A leucine on one of the target's helices offers a greasy surface in a neighborhood that also holds acids, and four residues of the starting binder rest against it. The target is a helix-turn-helix transcriptional regulator from Actinomycetes, a family of proteins that typically bind DNA to control genes. The binder is a minibinder of 83 residues. Every structure and every effect on binding described here is a computed estimate, and only experiments could confirm it.

Target sequence: APGGRATRPPPGAPPAPRGPTPTTTGGTPMTTTTDQDWYIDATCTLSAPLDGDDALTITEQLAHVYAVAALADNGARLELSMTVQAPNAVSAATRARAVVYGLELAQVDTITALEIRTEAERARQLAEPIVPPLAGTSEIADMAGVSRQQVFNLAKQPGFPAVVQRVSGQALRRRDAVAHWLQAHGRARPTRQAQDAAATPADG

Starting binder sequence: GLRIEERIMAVRVPEERAAGLGSEEAIREYLEEVALFHAEEKARVVGMRVMSVDLENMEVKHVRRPGASAYNIKFPRLLYEPQ

A model of the two together, with the target as the first chain:
């Protein structure tokens, strides 16, 4: 059996900050930067597709990094999340790459996306509202480049996104659904990029 | 572009966590939360947003493994859009 519990922090210690102390500017010459937890999200293309049983085997083999495996694109895309301990992001990336390319079940072709976050950054992001962004009348008017009164006319059109919540009598709809509807119906206000492109026409 | 895709996710639940949840319904709710969270996080990483998830047709396959309960979670229709 492996050496057991040797890597955990001493018993009874308060939750210690991982990494350098907050009062240190981080200019230490040594590798004494304390390892900290890095949350890794990797997206990989596979040269041979996998199925759900393969994904379970991967999660079992990667239990030591708390892996979650997902498959998409008919099993040709593997999406892994994992937690690794490392002193910095570059080391975390190196360890994550080693995990991915060390898989025997998966013929990984390319890592097409890799996101690396400290546990603190992940926790900060998770503290953001869980409810998807919502849009009221003023926001929809801005998105469509019309008056607030005209939003009521837009809302009568077939397929316009439904009200999902009311706050203080204001109808709120999913911002992303409204944006999609406006774009699909040619009613979105042009973006700055689109306006800049039109101002320098390639053919005109 | 709007995308619809099937997604299969493998999750291990330690026996202590499964015991603490206590029921198949609680385990299913937990698995729904885990699966949605990871789908949304993965979408965000690649510049996409999850628009809808067909939770009623989410399939959960329980597979016994040593030391933990293992689950395959299949979403037959995840709808994505670019951010």
């Amino acid at each position: 059996a492996p050496g057991g519990r040797a890597t955990r922090p001493p018993p009874g210690a308060p939750p210690a900050p991982r990494g350098p102390t907050p009062t240190t500017t981080g200019g230490t010459p040594m590798t004494t930067t304390t390892d900290q937890d890095w949350y890794i999200d990797a997206t990989c293309t596979l040269s041979a597709p996998l199925d759900g049983d393969d994904a379970l085997t991967i999660t079992e083999q990667l239990a030591h990094v708390y892996a979650v495996a997902a498959l998409a694109d008919n099993g040709a895309r593997l999406e892994l999340s994992m937690t690794v301990q490392a002193p910095n992001a570059v080391s975390a990336a190196t360890r994550a790459r080693a995990v991915v390319y060390g898989l025997e079940l998966a013929q990984v072709d390319t890592i097409t996306a890799l996101e690396i976050r400290t546990e603190a950054e992940r926790a900060r992001q998770l503290a953001e509202p869980i409810v998807p962004p919502l849009a009221g009348t003023s926001e929809i008017a801005d998105m469509a480049g019309v008056s607030r009164q005209q939003v009521f006319n837009l809302a009568k059109q077939p397929g316009f996104p439904a009200v999902v919540q009311r706050v203080s009598g204001q109808a709120l709809r999913r911002r992303d659904a409204v944006a999609h509807w406006l774009q699909a119906h040619g009613r979105a206000r042009p973006t700055r990029q689109a306006q800049d492109a039109a101002a320098t026409p390639a053919d005109g | 572009g709007l995308r619809i895709e099937e997604r299969i996710m493998a999750v291990r639940v330690p026996e202590e966590r499964a015991a603490g949840l206590g029921s198949e319904e609680a385990i299913r709710e937990y698995l729904e939360e885990v699966a949605l969270f990871h789908a949304e996080e993965k979408a965000r990483v690649v510049g996409m947003r999850v628009m809808s998830v067909d939770l009623e047709n989410m399939e959960v396959k329980h597979v016994r493994r040593p030391g933990a309960s293992a689950y395959n979670i299949k979403f037959p229709r995840l709808l994505y859009e670019p951010q």

That leucine is the target's L56, touched by the binder's A10, V63, A70 and N72. Close by, the target's acids D53 and E60 lie on helices, while D41 and E79 lie on strands. The target's R77 sits near E79, so positive and negative charge are neighbors. Each mutant below is compared with the parent sequence, meaning the best design so far.

## R49Y + A70N

Would R49Y + A70N, on binder strands 2 and 4, be considered an affinity-maturing change? No, the pair is predicted to erode affinity severely, so the parent sequence stays. In the parent, R49 has no lasting contact with the target, while A70 rests on the target's L56. The mutant has no reliable modelled placement, so its new contacts can't be read. Polar asparagine probably suits a leucine less well than alanine does, but the two changes come together and neither can be blamed alone.

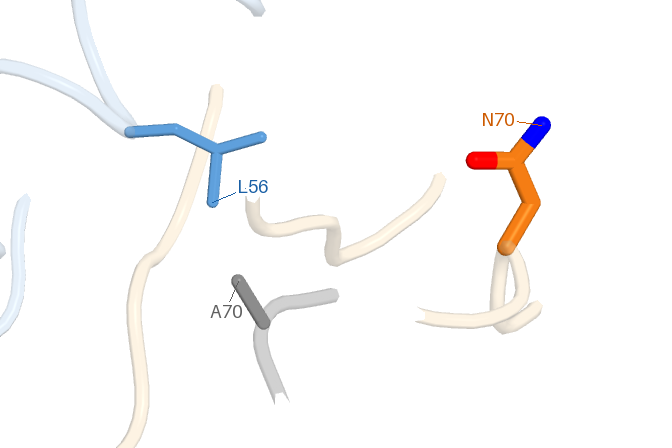
The binder change A70N beside the target's L56, with the old side chain gray, the new one orange and the target blue. Each close-up shows one of several predicted models, with close polar atoms joined by dashes; the description keeps to bonds found in a majority of the models.

## K42R + M51F

Tell me what K42R + M51F, on helix 1 and strand 2, does to affinity for the target. It raises it, by prediction, and both changes join the parent sequence. K42 lies against the target's D41 and E79 and hydrogen-bonds to the backbone of A42 and L80. R42 forms salt bridges with D41 and E79, and hydrogen bonds to T43 and to the backbone of A42. F51 only grazes the target's D176, where M51 had no steady partner. The binder also shifts, bringing F37 against P14. Arginine's broad charged group plausibly suits two acids, though the pair doesn't show which change matters more.

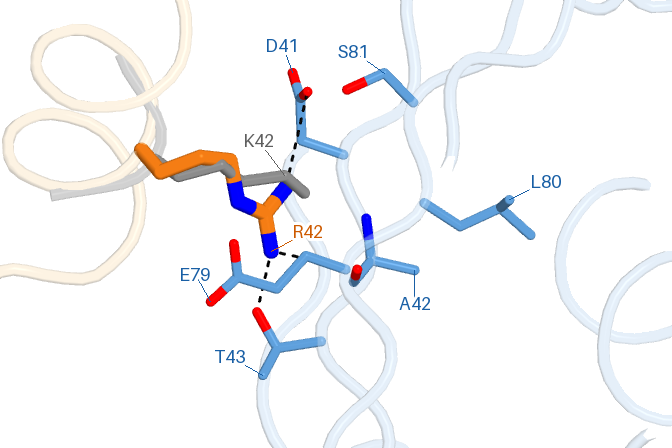
The binder change K42R near the target's D41, A42, T43, E79, L80 and S81.

## R12K

Does the R12K mutant, changed on strand 1, show enhanced affinity over the parent sequence? Yes, the predicted gain is large, and K12 is carried forward. R12 packs against the target's T59 and E60 and pairs with E60's charge. K12 keeps that salt bridge and the E60 packing, but trades T59 for A63. As the binder shifts, its R7 gains packing on L71 and A72 but also comes near the target's R77. R42 loses its hydrogen bonds to T43 and A42, and E41 moves away from the like-charged D41. Lysine keeps the positive charge E60 favors; the contacts don't explain why the gain is so large.

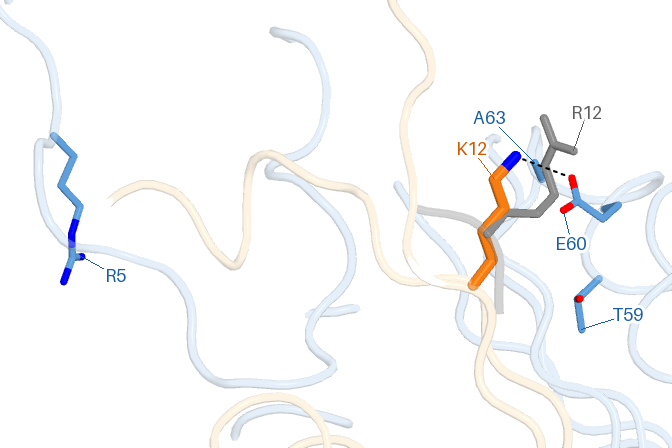
The binder change R12K near the target's R5, T59, E60 and A63.

## R77A

Would R77A, on the binder's strand 4, be considered an affinity-maturing change? Yes, it is predicted to mature affinity, and A77 enters the parent sequence. This is the binder's own R77, not the target residue of the same name. Neither the arginine nor the alanine touches the target. The differences lie elsewhere: R7 now packs on A70 but leaves L71, R44 reaches I130 and moves away from the target's R117, F51 settles on L172, and M9 loses V68. Less crowding between R44 and R117 may help, but nothing at position 77 itself explains the result.

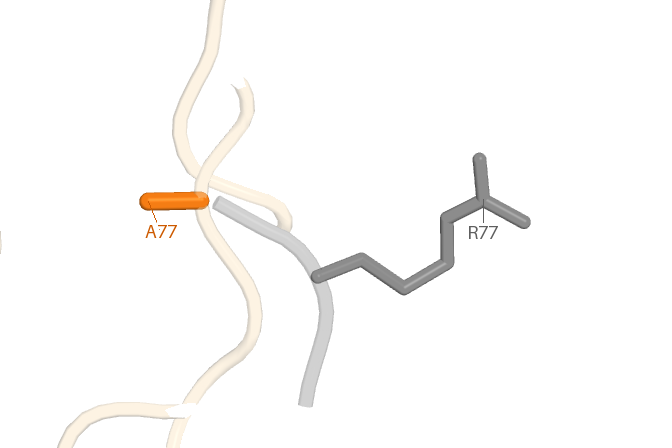
The binder change R77A, with no target residue close enough to be drawn.

## A10Y

Tell me what A10Y, on strand 1, does to affinity for the target. It lowers it sharply, according to the prediction, so A10 stays. Alanine packs on the target's A55 and L56 while its backbone hydrogen-bonds with A69. Tyrosine keeps all of this and adds G52, A69 and L71. Yet F51 loses L172 and K61 loses L56, while N72 gains L56. More contact isn't better here; a likely reason is that the bulky ring crowds a spot that fits a small side chain.

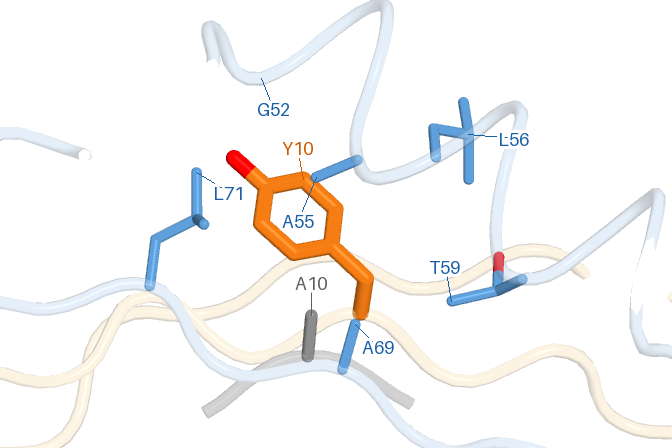
The binder change A10Y near the target's G52, A55, L56, T59, A69 and L71.

## R7L + E40W

Does the R7L + E40W mutant, changed on strand 1 and helix 1, show enhanced affinity over the parent sequence? No, it is predicted to be greatly diminished, and neither change is kept. R7 packs on the target's A70, A72 and E79 and forms a salt bridge with E79, despite sitting near the like-charged R77. E40 has no steady contact. The mutant can't be placed with confidence. Leucine has no charge to offer E79, which probably hurts, but tryptophan's share is unknown.

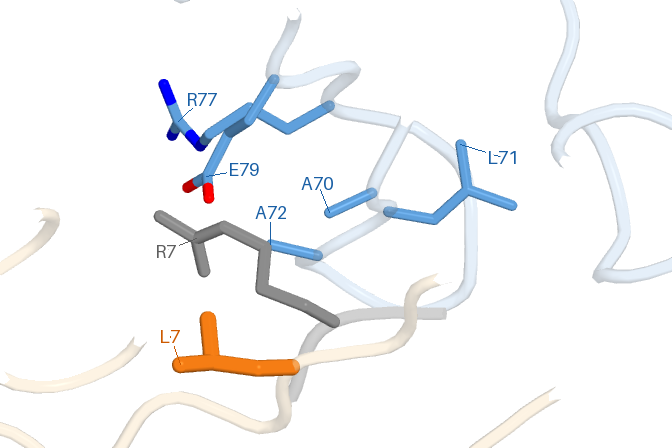
The binder change R7L near the target's A70, L71, A72, R77 and E79.

## F51M

Would F51M, on strand 2, be considered an affinity-maturing change? No, it is predicted to erode affinity, plainly but not drastically, and F51 remains. Phenylalanine packs on the target's Q170 and L172. With methionine the binder shifts, and M51 meets P161, A177, H180 and W181, with a backbone hydrogen bond to A162. L2, K12 and Y30 gain contacts with A184, T59 and P11, but R7 loses its packing on A70, A72 and E79. The new contacts apparently don't repay that loss, and the aromatic ring seems the better match for this surface.

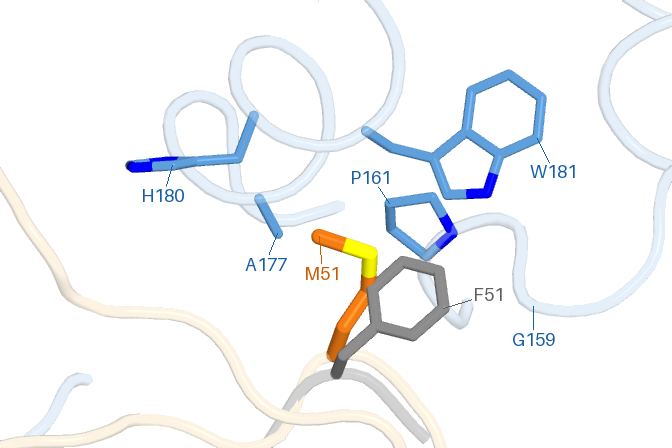
The binder change F51M near the target's G159, P161, A177, H180 and W181.

## R17L

Tell me what R17L, in a binder loop, does to affinity for the target. It lowers it by a large predicted margin, and the parent sequence is unchanged. R17 makes only glancing contact with the target's P10 and A13, and L17 makes none. The binder shifts: F37 gains P10, but R7 loses its packing on A70, A72 and E79. The binder's E5 and E41 also end up near the target's E79 and D41. Acids facing acids probably add to the cost.

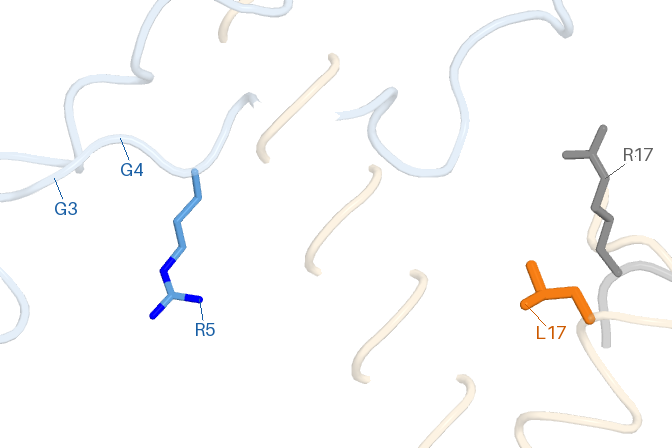
The binder change R17L near the target's G3, G4 and R5.

## E40D

Does the E40D mutant, changed on helix 1, show enhanced affinity over the parent sequence? No, it is predicted to be far weaker, so E40 is retained. Glutamate has no steady contact, and aspartate merely brushes the target's I130. Aspartate carries the same charge on a shorter side chain. The binder still moves, with N72 gaining L56 and R7 losing its packing on A70, A72 and E79. That loss may contribute, but the contacts don't show why so small a change costs so much.

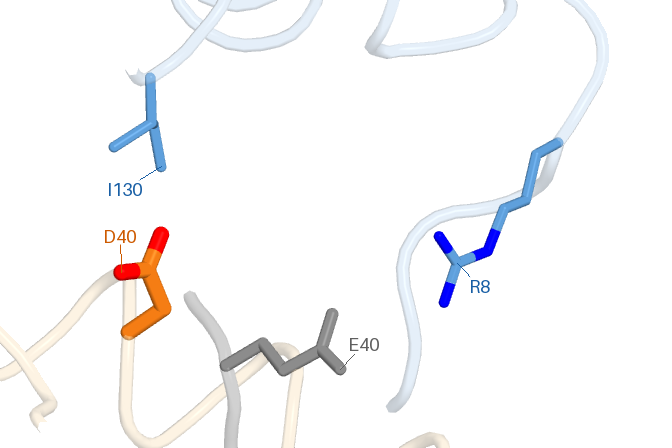
The binder change E40D near the target's R8 and I130.

## V34R

Would V34R, on helix 1, be considered an affinity-maturing change? No, the prediction is a heavy loss of affinity, and V34 stays. Valine has no steady contact here. Arginine packs on the target's P14 and hydrogen-bonds to the backbone of G12, while R42 regains hydrogen bonds to T43 and the backbone of A42. Against this, R7 loses packing on A72 and E79, and V11 loses V68. The long charged side chain apparently gains contacts at its own position at the expense of others.

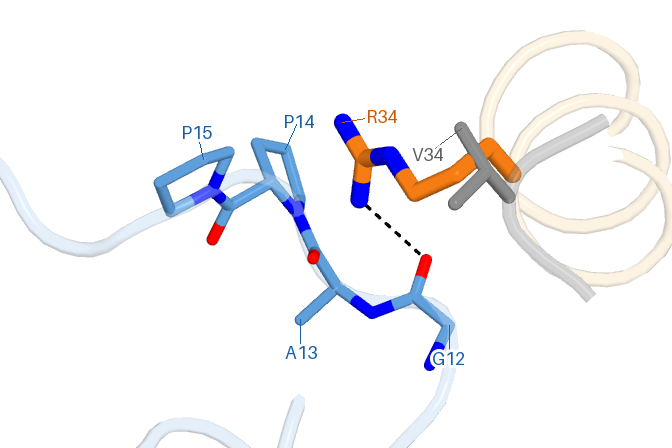
The binder change V34R near the target's G12, A13, P14 and P15.

## V45K

Tell me what V45K, on helix 1, does to affinity for the target. It is predicted to lower it strongly, so the valine is kept. V45 packs on the target's D41; K45 does too, and adds a salt bridge. But the shifted binder places E41 near D41, R42 near the target's R77 and R44 near its R117, all like-charged pairs. R7 also loses its packing on A70, A72 and E79. Repulsion between like charges probably outweighs the one new attraction.

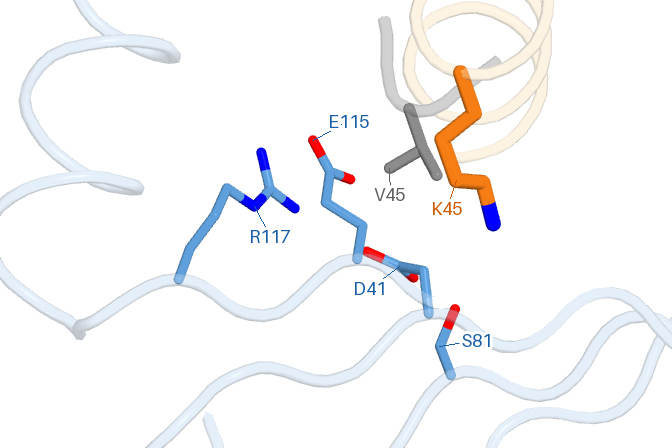
The binder change V45K near the target's D41, S81, E115 and R117.

## K74V

Does the K74V mutant, changed on strand 4, show enhanced affinity over the parent sequence? No, it is predicted to be moderately diminished, and K74 stays in place. Lysine packs on the target's G52 and L56 and forms a salt bridge with D53. Valine keeps only L56. N72 gains L56, while F51 loses L172 and Y80 loses P133. The likeliest reason is the missing positive charge opposite D53.

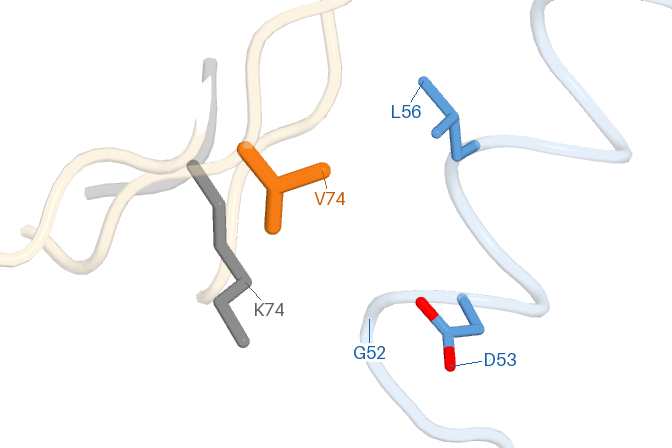
The binder change K74V near the target's G52, D53 and L56.

## A10N + K74S

Would A10N + K74S, on strands 1 and 4, be considered an affinity-maturing change? No, the pair is predicted to erode affinity badly, and neither change is carried forward. N10 keeps alanine's contacts with the target's A55 and L56 and the backbone bond with A69. S74 touches nothing, giving up G52, L56 and the D53 salt bridge. K61 also loses L56 and Y80 loses P133. Serine is short and uncharged, so the lost salt bridge is a plausible cost, but asparagine may contribute too.

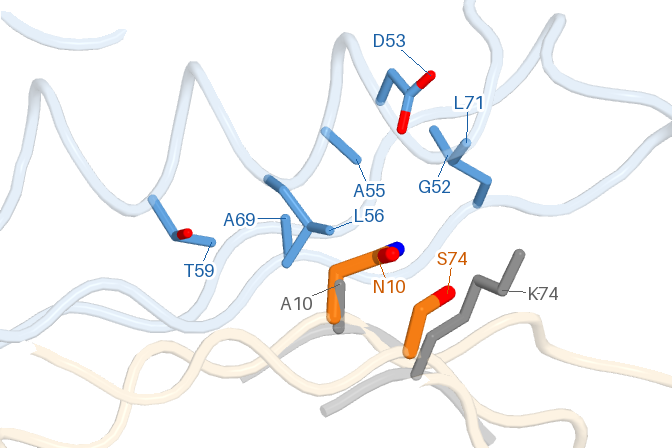
The binder changes A10N and K74S near the target's G52, D53, A55, L56, T59, A69 and L71.

## M9R

Tell me what M9R, on strand 1, does to affinity for the target. It lowers it drastically in the prediction, so M9 stays. Methionine packs on the target's A70. With arginine, the model yields no dependable placement, so no new contacts can be described. A charged side chain probably fits poorly where a nonpolar one meets an alanine.

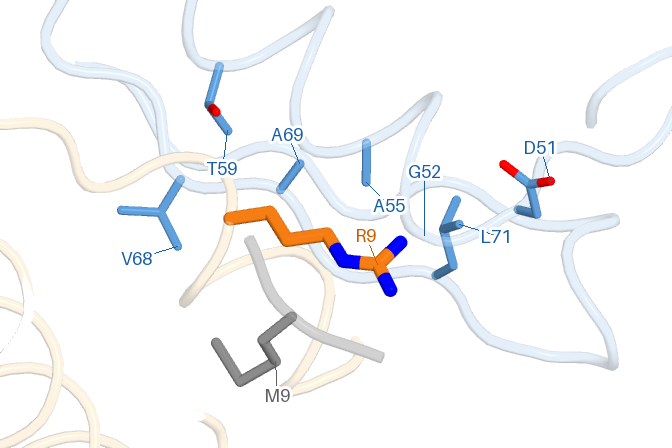
The binder change M9R near the target's D51, G52, A55, T59, V68, A69 and L71.

## R7K

Does the R7K mutant, changed on strand 1, show enhanced affinity over the parent sequence? No, it is predicted to be weaker, though not dramatically, and R7 is kept. Lysine holds the salt bridge with the target's E79 and remains near R77, but loses the packing on A70, A72 and E79. Elsewhere, V11 loses V68, K12 loses A63 and E41 loses its salt bridge with R122, while V34 gains G12 and F37 gains P10. Charge alone seems insufficient: arginine's larger end group probably covers this surface better.

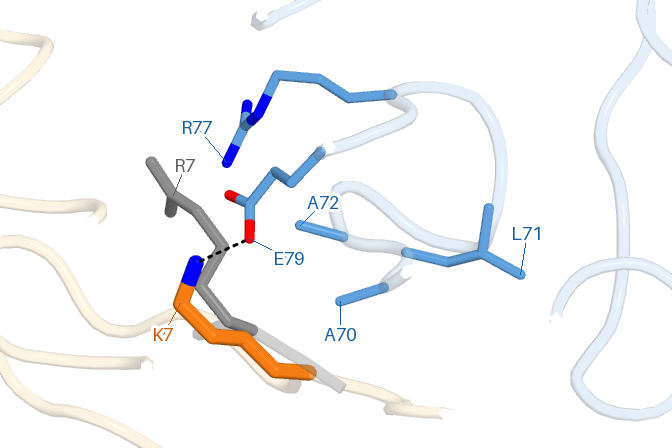
The binder change R7K near the target's A70, L71, A72, R77 and E79.

## R7Q + E33R

Would R7Q + E33R, on strand 1 and helix 1, be considered an affinity-maturing change? No, affinity is predicted to fall steeply, and the parent sequence holds. R7 brings its E79 salt bridge and packing, and E33 packs on the target's P11. The mutant has no trustworthy modelled placement. Glutamine is polar but uncharged, so it can't replace the salt bridge, a likely part of the loss. How much E33R adds can't be separated.

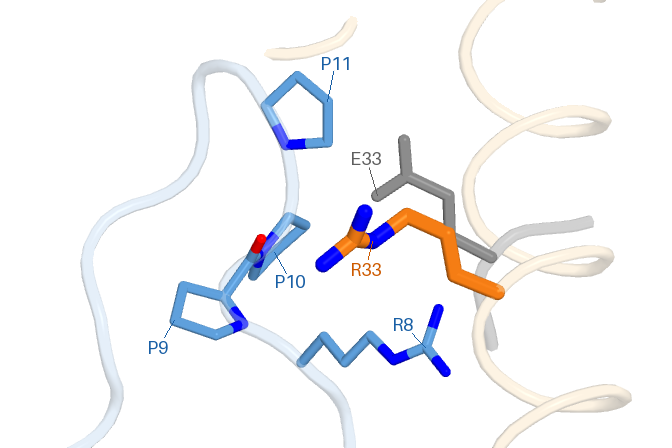
The binder change E33R near the target's R8, P9, P10 and P11.

## V11S + R17V

Tell me what V11S + R17V, on strand 1 and in a loop, does to affinity for the target. It lowers it greatly, by prediction, and both original residues stay. V11 packs on the target's V68, while R17 only skims P10 and A13. Again the mutant can't be placed reliably. Small, polar serine is probably a poorer partner for a valine, but the loss can't be divided between the changes.

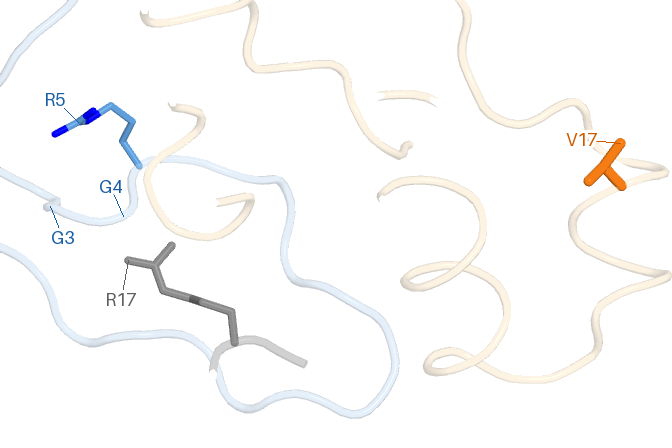
The binder change R17V near the target's G3, G4 and R5.

## The best design

The best design carries K42R + M51F + R12K + R77A, and its predicted affinity is far above that of the starting binder.

Final binder sequence: GLRIEERIMAVKVPEERAAGLGSEEAIREYLEEVALFHAEERARVVGMRVFSVDLENMEVKHVRRPGASAYNIKFPALLYEPQ

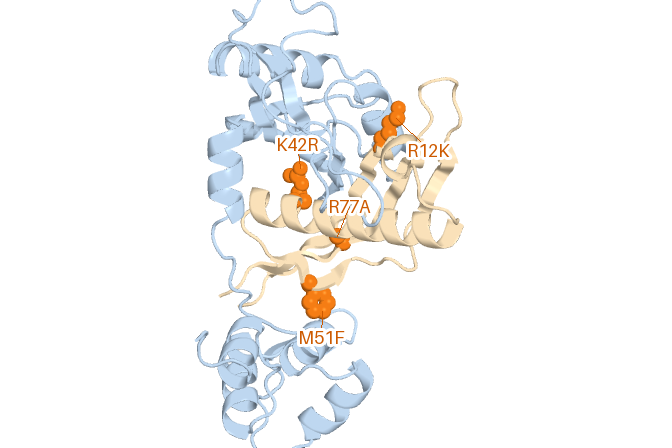
The whole final complex, with the target pale blue, the binder pale orange and the side chains that differ from the start shown as orange spheres.

## What this target wants from a binder

The predictions favor a binder strand with a different demand at each position. Position 7 wants arginine, for both its charge toward the target's E79 and its packing; lysine alone is weaker, and the leucine and glutamine mutants fail alongside other changes. Position 9 favors nonpolar methionine over arginine. Position 10 favors small alanine: tyrosine alone is costly, and asparagine does badly in a pair. Position 12 favors lysine over arginine beside E60.

Around that strand, K74 answers D53, and valine alone there is weaker. F51 suits the surface around L172 better than methionine does. R42 faces D41 and E79, though its own contribution was never separated from F51's. Valine is favored over lysine at 45, even with D41 close by.

Avoid bulk at position 10, and avoid adding positive charge at 34 or 45 for the sake of one new contact. Be careful with residues that hardly touch the target: changing R17 to leucine or E40 to aspartate is predicted to be very costly, yet changing the binder's R77 to alanine helps. Above all, judge a change by the whole interface, because a gain at one position often comes with a loss of R7's packing.